# A minibinder on the helical face of a Lysobacter thioredoxin-like protein

The surface this binder covers is built from neighbouring helices and adjoining loops, with nonpolar, polar and charged side chains side by side. It belongs to a Lysobacter protein annotated as a thiol-disulfide isomerase or thioredoxin. The binder is a helical miniprotein of 63 residues.

Target sequence: MRRLTALAGLALALAGAGAFAQPPVPAAAPATAPPARSASAAPALGDAAPEFLGLDRRGRPVKVSDYRGKPVVISFWAGWCAPCRRELPMLSTLQRSVGREHLQVIAVNLNEPQRDYDAFLRLNPGLDLDFIRDPGSAARYYGVRTVPNLFVVDRDGKLVQIHRGYSPEKIEQFVRELAPLLPPHAARKPGE

Starting binder sequence: MKNLSPERREYVEIQAEVFIFLLFLQKEFPDNLLPIDVYEEIKSKLTPEEYEYLIKKYGHLAQ

Structure prediction before any mutation:
């Protein structure tokens, strides 16, 4: 009604209503950001990771900069995604094994209805992960089209790894690539 | 054993993947960083038969 939409269909010019989504072409967002390369594309390895990750249980934004000083593993998932449901327990075990003082694992729900997202969390209380919900824009800034899609951000906020898909045979490589970012390689002095 | 419900079978397969993950993670870190006992972590979640199956199938990854 109403104005739906400016661009509900784009060509249709501004129809406008959805109050939200006529967002123009995404290209508007990153405008000539500092490095030319990332001006309007999904981030590349070495770029600053997109800041916004989603909304916490109280609807407040969660940002990559909230975790500066330790690596962040960001996993985009959905409840209907069978490989995601196999990967999440592994990530929960990773988080518990390393501890939050040395690594943050964040599980970002890919814009499922709030009721479905809440039900998943209620049915999986044993997953020791920070769950947040992306209303759609974080996935767009990260270039996520399918799940699972996992990103690793170093302690300085730079995107250092991207993993698409999950299967058991990818586990060894994931661990080998992650290990240099963790305390025994970073500064741990086990102290003996 | 081979008559697991589909749900139990999926659970056991997930624990196998967690076990594989923990074995690789343990190889990358000194023991003092991984405070969990990899074998007890998995053993506590499975029946003895399921646990023996996983060790038989994947235990070589600890080598």
């Amino acid at each position: 009604m109403r104005r739906l939409t400016a661009l509900a269909g784009l060509a249709l010019a501004l129809a406008g209503a959805g109050a939200f989504a006529q967002p123009p072409v995404p290209a508007a967002a990153p405008a000539t950001a500092p490095p030319a390369r990332s001006a309007s594309a999904a981030p590349a390895l070495g770029d600053a990771a997109p800041e916004f990750l989603g909304l916490d249980r109280r609807g407040r934004p969660v940002k990559v900069s909230d975790y500066r000083g330790k690596p962040v593993v960001i996993s985009f998932w959905a409840g209907w995604c069978a490989p995601c449901r196999r990967e999440l327990p592994m990530l929960s075990t990773l988080q518990r094994s390393v501890g939050r003082e040395h690594l943050q694992v964040i599980a970002v729900n890919l814009n499922e209805p709030q009721r479905d997202y809440d039900a998943f969390l209620r049915l999986n209380p044993g997953l020791d992960l920070d769950f947040i919900r992306d209303p759609g824009s974080a996935a767009r800034y990260y270039g996520v089209r399918t799940v699972p899609n996992l990103f690793v951000v170093d302690r300085d906020g730079k995107l250092v790894q991207i993993h698409r898909g999950y299967s058991p045979e990818k586990i060894e490589q994931f661990v080998r690539e992650l290990a240099p970012l963790l305390p025994p390689h970073a500064a741990r002095k086990p102290g003996e | 054993m081979k008559n697991l419900s589909p749900e139990r079978r999926e659970y056991v397969e997930i624990q196998a993947e967690v076990f594989i993950f923990l074995l690789f993670l343990q190889k990358e870190f000194p023991d003092n960083l991984l405070p969990i006992d990899v074998y007890e972590e998995i053993k506590s979640k499975l029946t003895p038969e399921e646990y023996e199956y996983l060790i038989k199938k994947y235990g070589h990854l600890a080598q």

All structures and binding effects described here are computed, and none is measured. Each design is made from the incumbent, the best design so far, and compared with it. Mutations are always in the binder.

## E41M

Binder E41, in the second helix, forms a salt bridge with target R96. What happens when it becomes methionine?

Prediction: The design binds far worse in the model, and the starting binder remains the incumbent. M41 finds no steady partner, the binder shifts, and its V18 leaves target T93. An uncharged side chain cannot pair with arginine, and that pairing probably helps hold this pose.

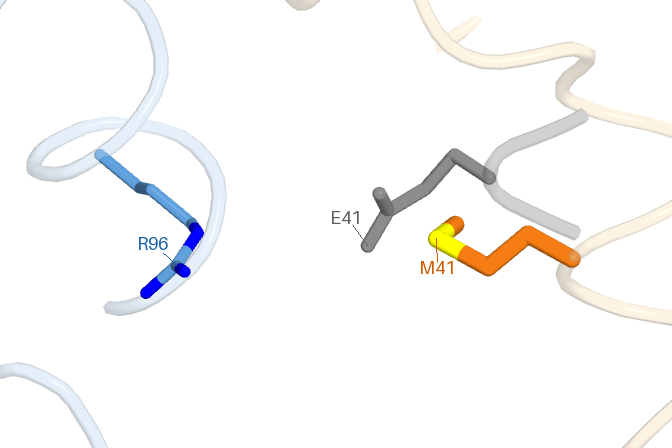
E41M beside target R96, with the old side chain in gray, the new one in orange and target residues in blue, as in all close-ups. Dashes in these pictures mark polar contacts in a single prediction; the text counts only contacts that most of the models share.

## I14V and L25M

In the binder's first helix, I14 rests against target R86 and P89, and L25 against target V175. How do valine and methionine fare in their places?

Prediction: Predicted binding is about the same, so the incumbent stays. The shorter V14 keeps P89 but loses R86, while M25 keeps V175 and also reaches target L94. Both mutations preserve nonpolar character, and small gains and losses may cancel.

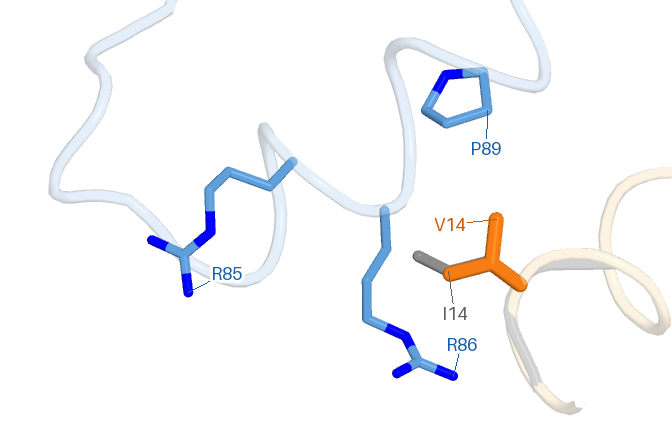
I14V with target R85, R86 and P89.

## I14E and L34T

Binder I14 lies on target R86 and P89, while L34, in a binder loop, only grazes target S97. What follows from glutamate at 14 and threonine at 34?

Prediction: This design is expected to be a much weaker binder and is dropped. E14 hardly meets target R85 and R86, despite their opposite charge, and T34 makes a backbone-to-backbone hydrogen bond with S97. The pose moves, breaking the salt bridge from binder E13 to R86 and the packing of binder V18 and I20. Losing the nonpolar cover over P89 is a plausible cause, though the two mutations cannot be separated.

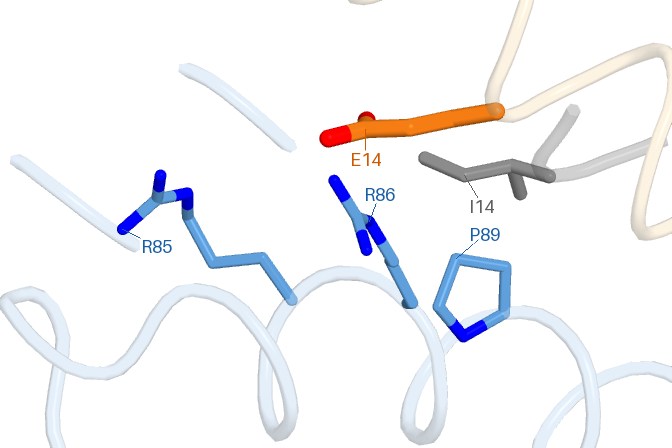
I14E with target R85, R86 and P89.

## I55V

Binder I55, in the third helix, has no steady contact with the target. What is the effect of trimming it to valine?

Prediction: The design is predicted to bind better and becomes the incumbent, carrying I55V forward. V55 makes no steady target contact either, so the interface offers no explanation. A change in the binder's own packing is one possibility.

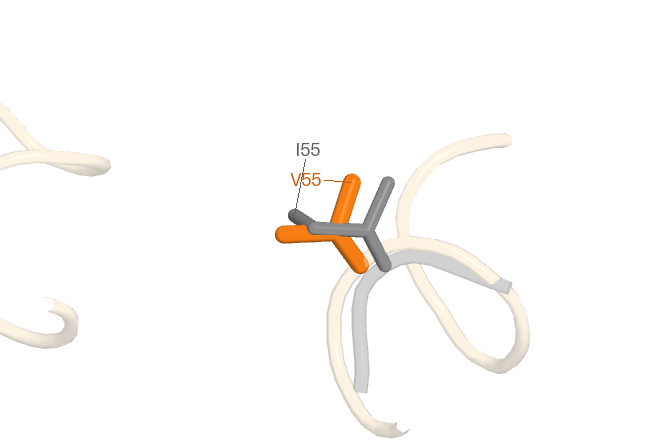
I55V, with no target residue near enough to be drawn.

## E17D and V18I

In the first helix, binder E17 forms a salt bridge with target R86, hydrogen-bonds to Y166 and lies against Y166, P168 and I171. Its neighbour V18 touches target P89 and T93. What comes of shortening the acid to aspartate and enlarging the valine to isoleucine?

Prediction: Predicted binding is stronger, and both mutations pass into the new incumbent. D17 keeps the salt bridge, the hydrogen bond and the I171 contact, but no longer packs against Y166 or P168. I18 retains P89 and T93, and binder E13 now also leans on R86. A shorter acid may hold its partners with less flexibility, and isoleucine may fill its space more fully, but neither can be credited alone.

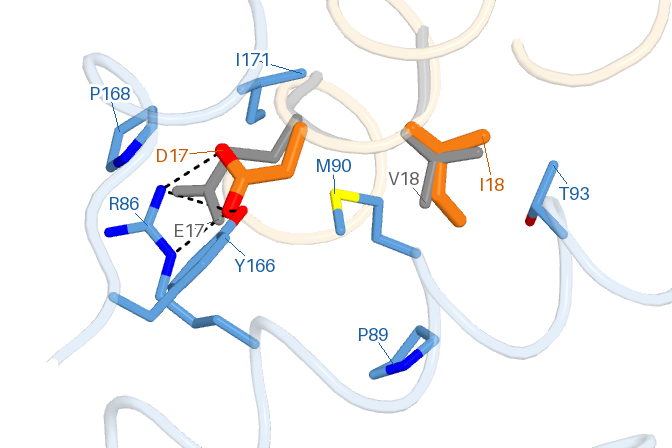
E17D and V18I among target R86, P89, M90, T93, Y166, P168 and I171.

## E13D

Binder E13, in the first helix, both lies against target R86 and forms a salt bridge with it. How does aspartate compare?

Prediction: Expected binding is essentially unchanged, and the incumbent keeps E13. D13 still touches R86 but loses the salt bridge. That bridge appears dispensable, perhaps because binder D17 also pairs with this arginine.

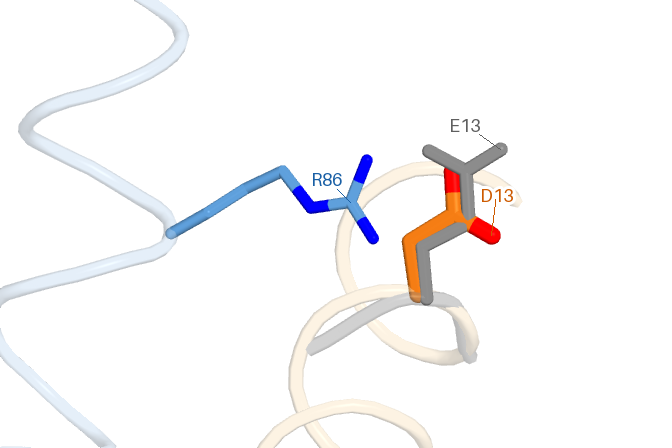
E13D beside target R86.

## F24K

The ring of binder F24, in the first helix, sits on target E172 and V175. What does lysine do here?

Prediction: The modelled binding is far weaker, and the mutation is discarded. K24 forms a salt bridge with E172 but gives up the ring's packing. The binder shifts, and its D17 loses target Y166 and I171. New contacts from binder F29 and N32 do not make up for this. An exposed ion pair, competing with water, seems a poor trade for a ring covering V175.

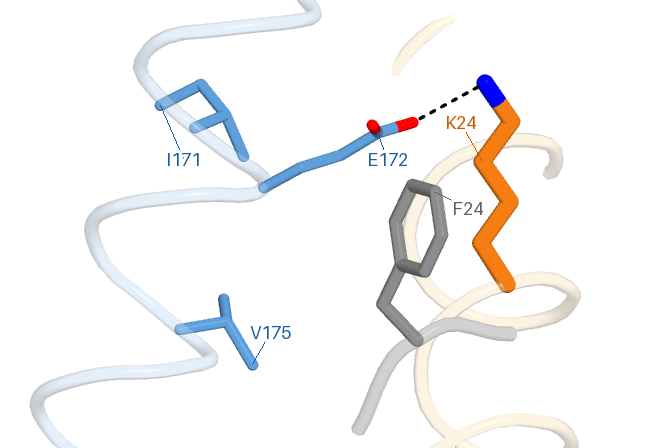
F24K with target I171, E172 and V175.

## D17E and I18Y

Binder D17 engages target R86, Y166 and I171, and I18 rests on target P89 and T93. What if glutamate returns to 17 while tyrosine takes 18?

Prediction: The design is predicted to bind much worse, so D17 and I18 stay. E17 keeps the bonds to R86 and Y166. Y18 leaves P89, touches target M90 and T93, and hydrogen-bonds to T93. As the pose shifts, binder E10 loses its salt bridge with target R85, and I14 comes off P89. Since earlier incumbents accommodate E17, the bulky tyrosine is the likelier cause, though it is not tested alone.

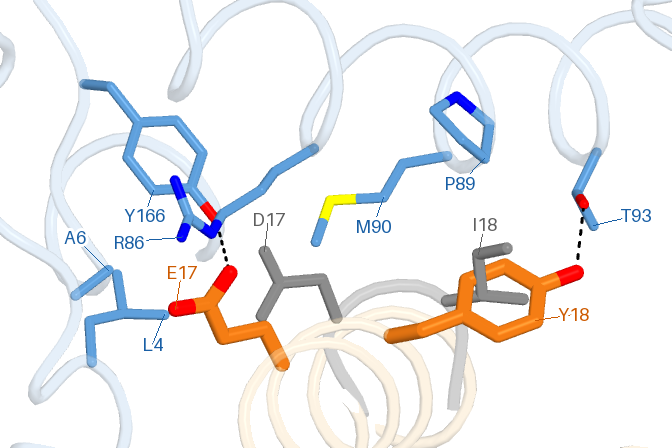
D17E and I18Y with target residues including R86, P89, M90, T93 and Y166.

## F24H

Binder F24 covers target E172 and V175. How does histidine perform in its place?

Prediction: No real change in binding is predicted, and F24 is retained. H24 lies against the same residues. Set beside the lysine result, this suggests that the site favors a flat ring and tolerates some polarity within it.

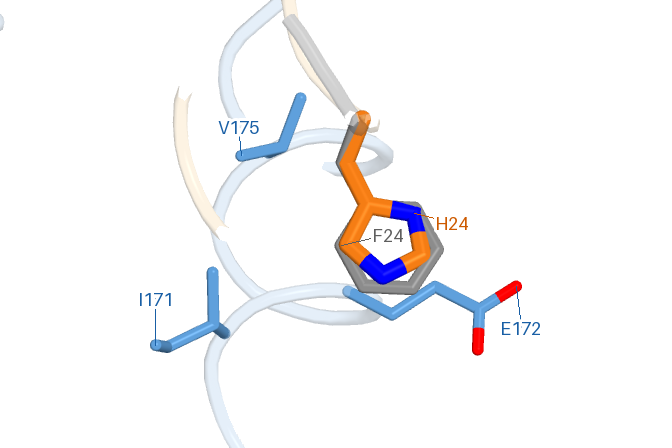
F24H with target I171, E172 and V175.

## E28D

Binder E28, at the end of the first helix, touches target A179. What happens when it shortens to aspartate?

Prediction: This is expected to be a weaker binder, and the incumbent stands. D28 meets target V175 instead. The following stretch of binder gains some contacts, but F29 loses target A187, P35 loses S97 and I36 loses R96. Aspartate offers less nonpolar chain and is less favorable in helices, either of which could unsettle the adjoining loop.

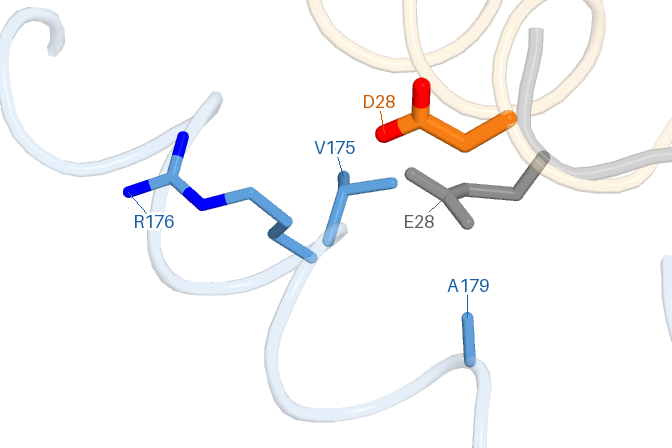
E28D with target V175, R176 and A179.

## L22M

Binder L22, in the first helix, rests on target T93. What difference does methionine make?

Prediction: Predicted binding stays about level, so L22 remains. M22 keeps T93 and binder V38 joins it there, while binder L25 and I36 lose target V175 and S97, respectively. Either nonpolar side chain seems adequate.

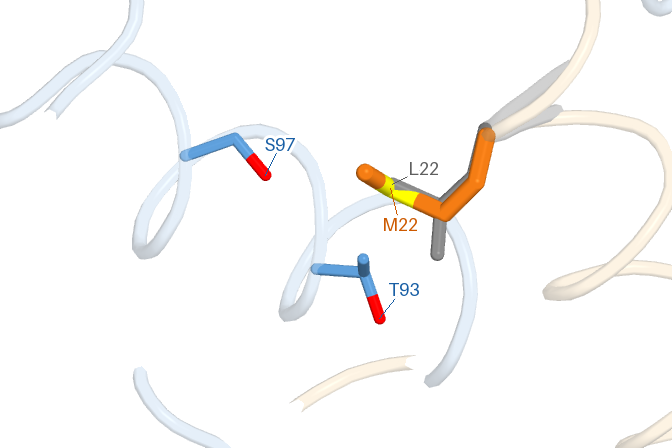
L22M with target T93 and S97.

## I18L and F21K

In the first helix, binder I18 contacts target P89 and T93, and F21 nestles among target M90, T93, L94, I171 and V175. What results from leucine at 18 and lysine at 21?

Prediction: The design is predicted to bind far worse and is set aside. No reliable pose emerges, so new contacts cannot be assigned. Replacing a ring with a charge in a largely nonpolar pocket is the probable cause, although I18L may contribute.

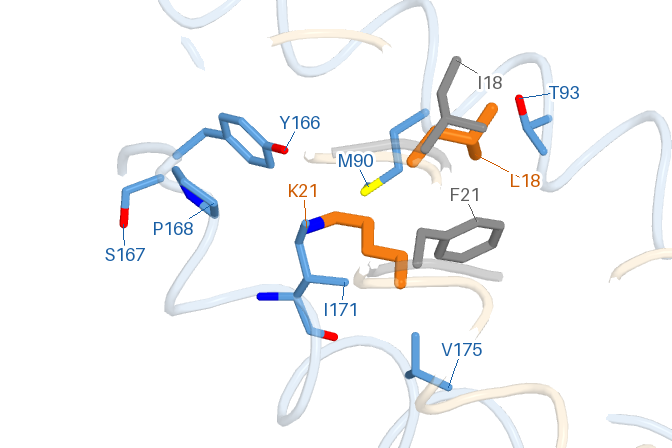
F21K and I18L, laid onto the earlier design's pose, with target residues including M90, T93, I171 and V175.

## N32K

Binder N32, in the loop after the first helix, lies against target A187 and R188. How does lysine behave there?

Prediction: Expected binding is much as before, and the incumbent is unchanged. K32 hydrogen-bonds to the backbone of target P183. Binder E28 gains target V175 and R176, while F29 loses A187. These loops appear able to trade contacts at little cost.

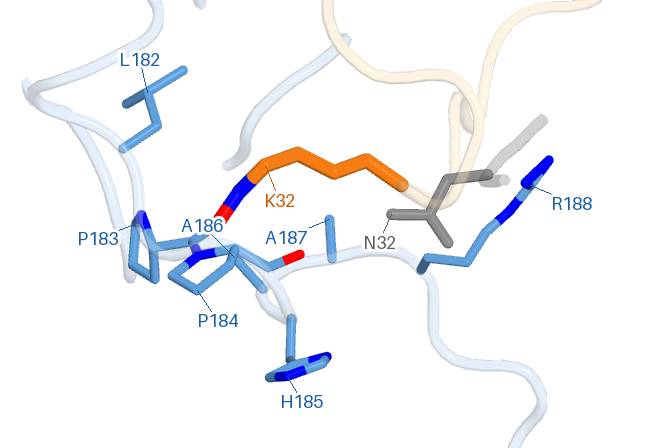
N32K beside the target loop from L182 to R188.

## L34K

Binder loop residue L34 now only brushes target A187. What happens when it becomes lysine?

Prediction: The design is expected to be a stronger binder, and L34K enters the incumbent. K34 has no steady target contact. Elsewhere, binder L22 gains target P190, L25 moves from V175 to A187, and N32 hydrogen-bonds to the backbone of H185, while binder P35 and I36 lose S97 and R96. The benefit looks indirect: a water-friendly residue here may let the target's C-terminal loop settle differently against the binder.

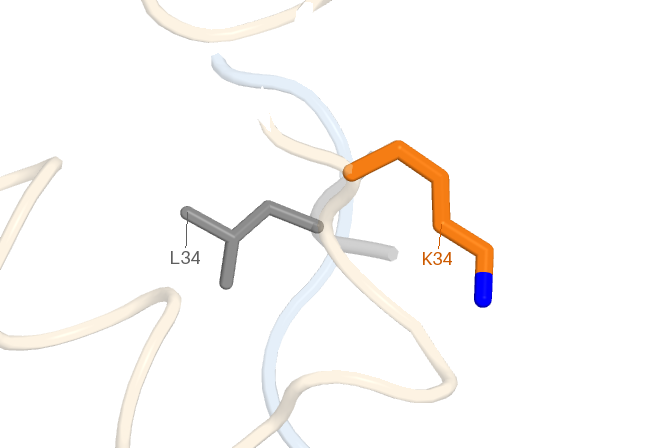
L34K, with the old binder laid onto the new pose and no target residue close enough to be drawn.

## L25F and L54I

Binder L25 touches target A187, whereas L54, in the third helix, has no steady target contact. What do phenylalanine at 25 and isoleucine at 54 bring?

Prediction: Predicted binding is weaker, and neither mutation is kept. F25 lies on target V175 and A179, and I54 makes no steady contact. The pose shifts, with binder F24 and F29 gaining target R176, but L22 losing P190, E28 losing A179 and F29 losing L182. The ring may be too bulky where the more flexible methionine seems tolerated, though an effect of L54I cannot be excluded.

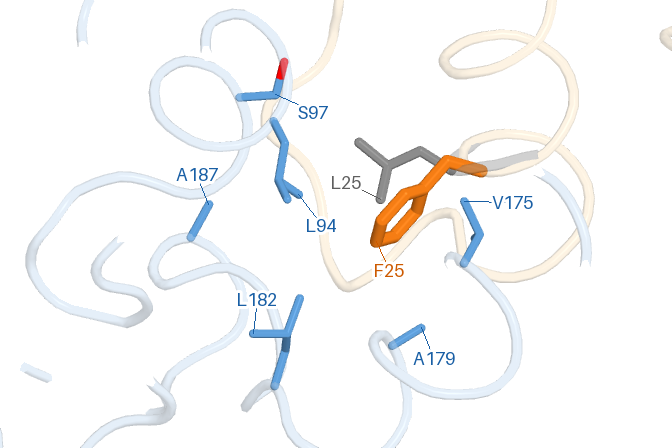
L25F with target L94, S97, V175, A179, L182 and A187.

## E13D with K34 present

In this incumbent, binder E13 only skims target R86. What does aspartate do in this setting?

Prediction: Once again the predicted binding hardly changes, and E13 stays. D13 makes similarly marginal contact with R86, consistent with a peripheral position where either acid serves.

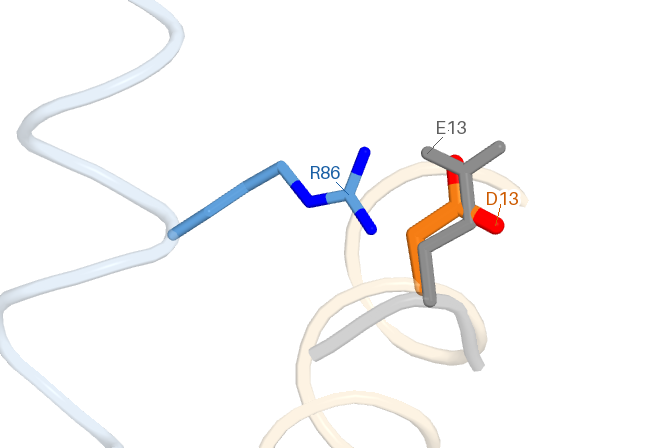
E13D next to target R86.

## The final design

The best design carries E17D, V18I, L34K and I55V. It is predicted to bind far better than the starting binder, and its interface is modelled with confidence.

Final binder sequence: MKNLSPERREYVEIQADIFIFLLFLQKEFPDNLKPIDVYEEIKSKLTPEEYEYLVKKYGHLAQ

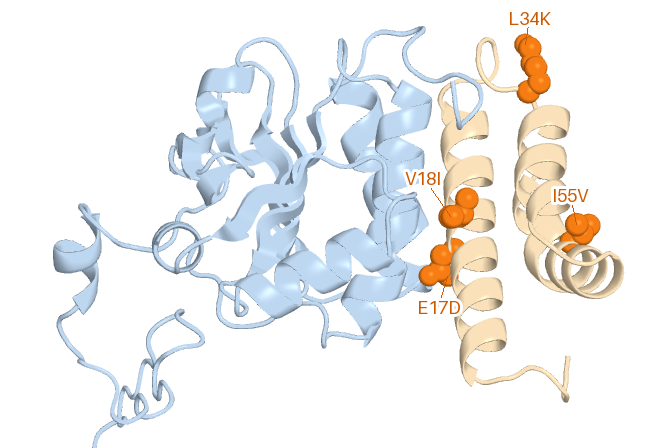
The final complex, with the target in pale blue, the binder in pale orange and the side chains that differ from the start as orange spheres.

## What this target wants from a binder

The predictions favor a helix with a nonpolar face centred on an aromatic residue, binder F21, set among target M90, T93, L94, I171 and V175. Binder position 24 suits a ring, phenylalanine or histidine, over target E172 and V175. Medium-sized nonpolar side chains suit binder positions 14, 18, 22 and 25, and I20 covers target I171.

Acids border this face. Binder D17 pairs with target R86 and Y166, and E10 with R85, while position 13 accepts either acid. Glutamate is preferred to aspartate at 28. It is also preferred to methionine at 41 in the starting design, although the final E41 lies against target P190 instead of pairing with R96. Binder F29 and N32 meet the target's C-terminal loop, and K34 and V55 are favored without steady target contacts of their own.

The predictions argue against lysine at 24 and, less certainly because these come from paired mutations, against charges at 14 or 21 and large rings at 18 or 25. A new salt bridge or hydrogen bond is not expected to repay the loss of the packing that seats the first helix.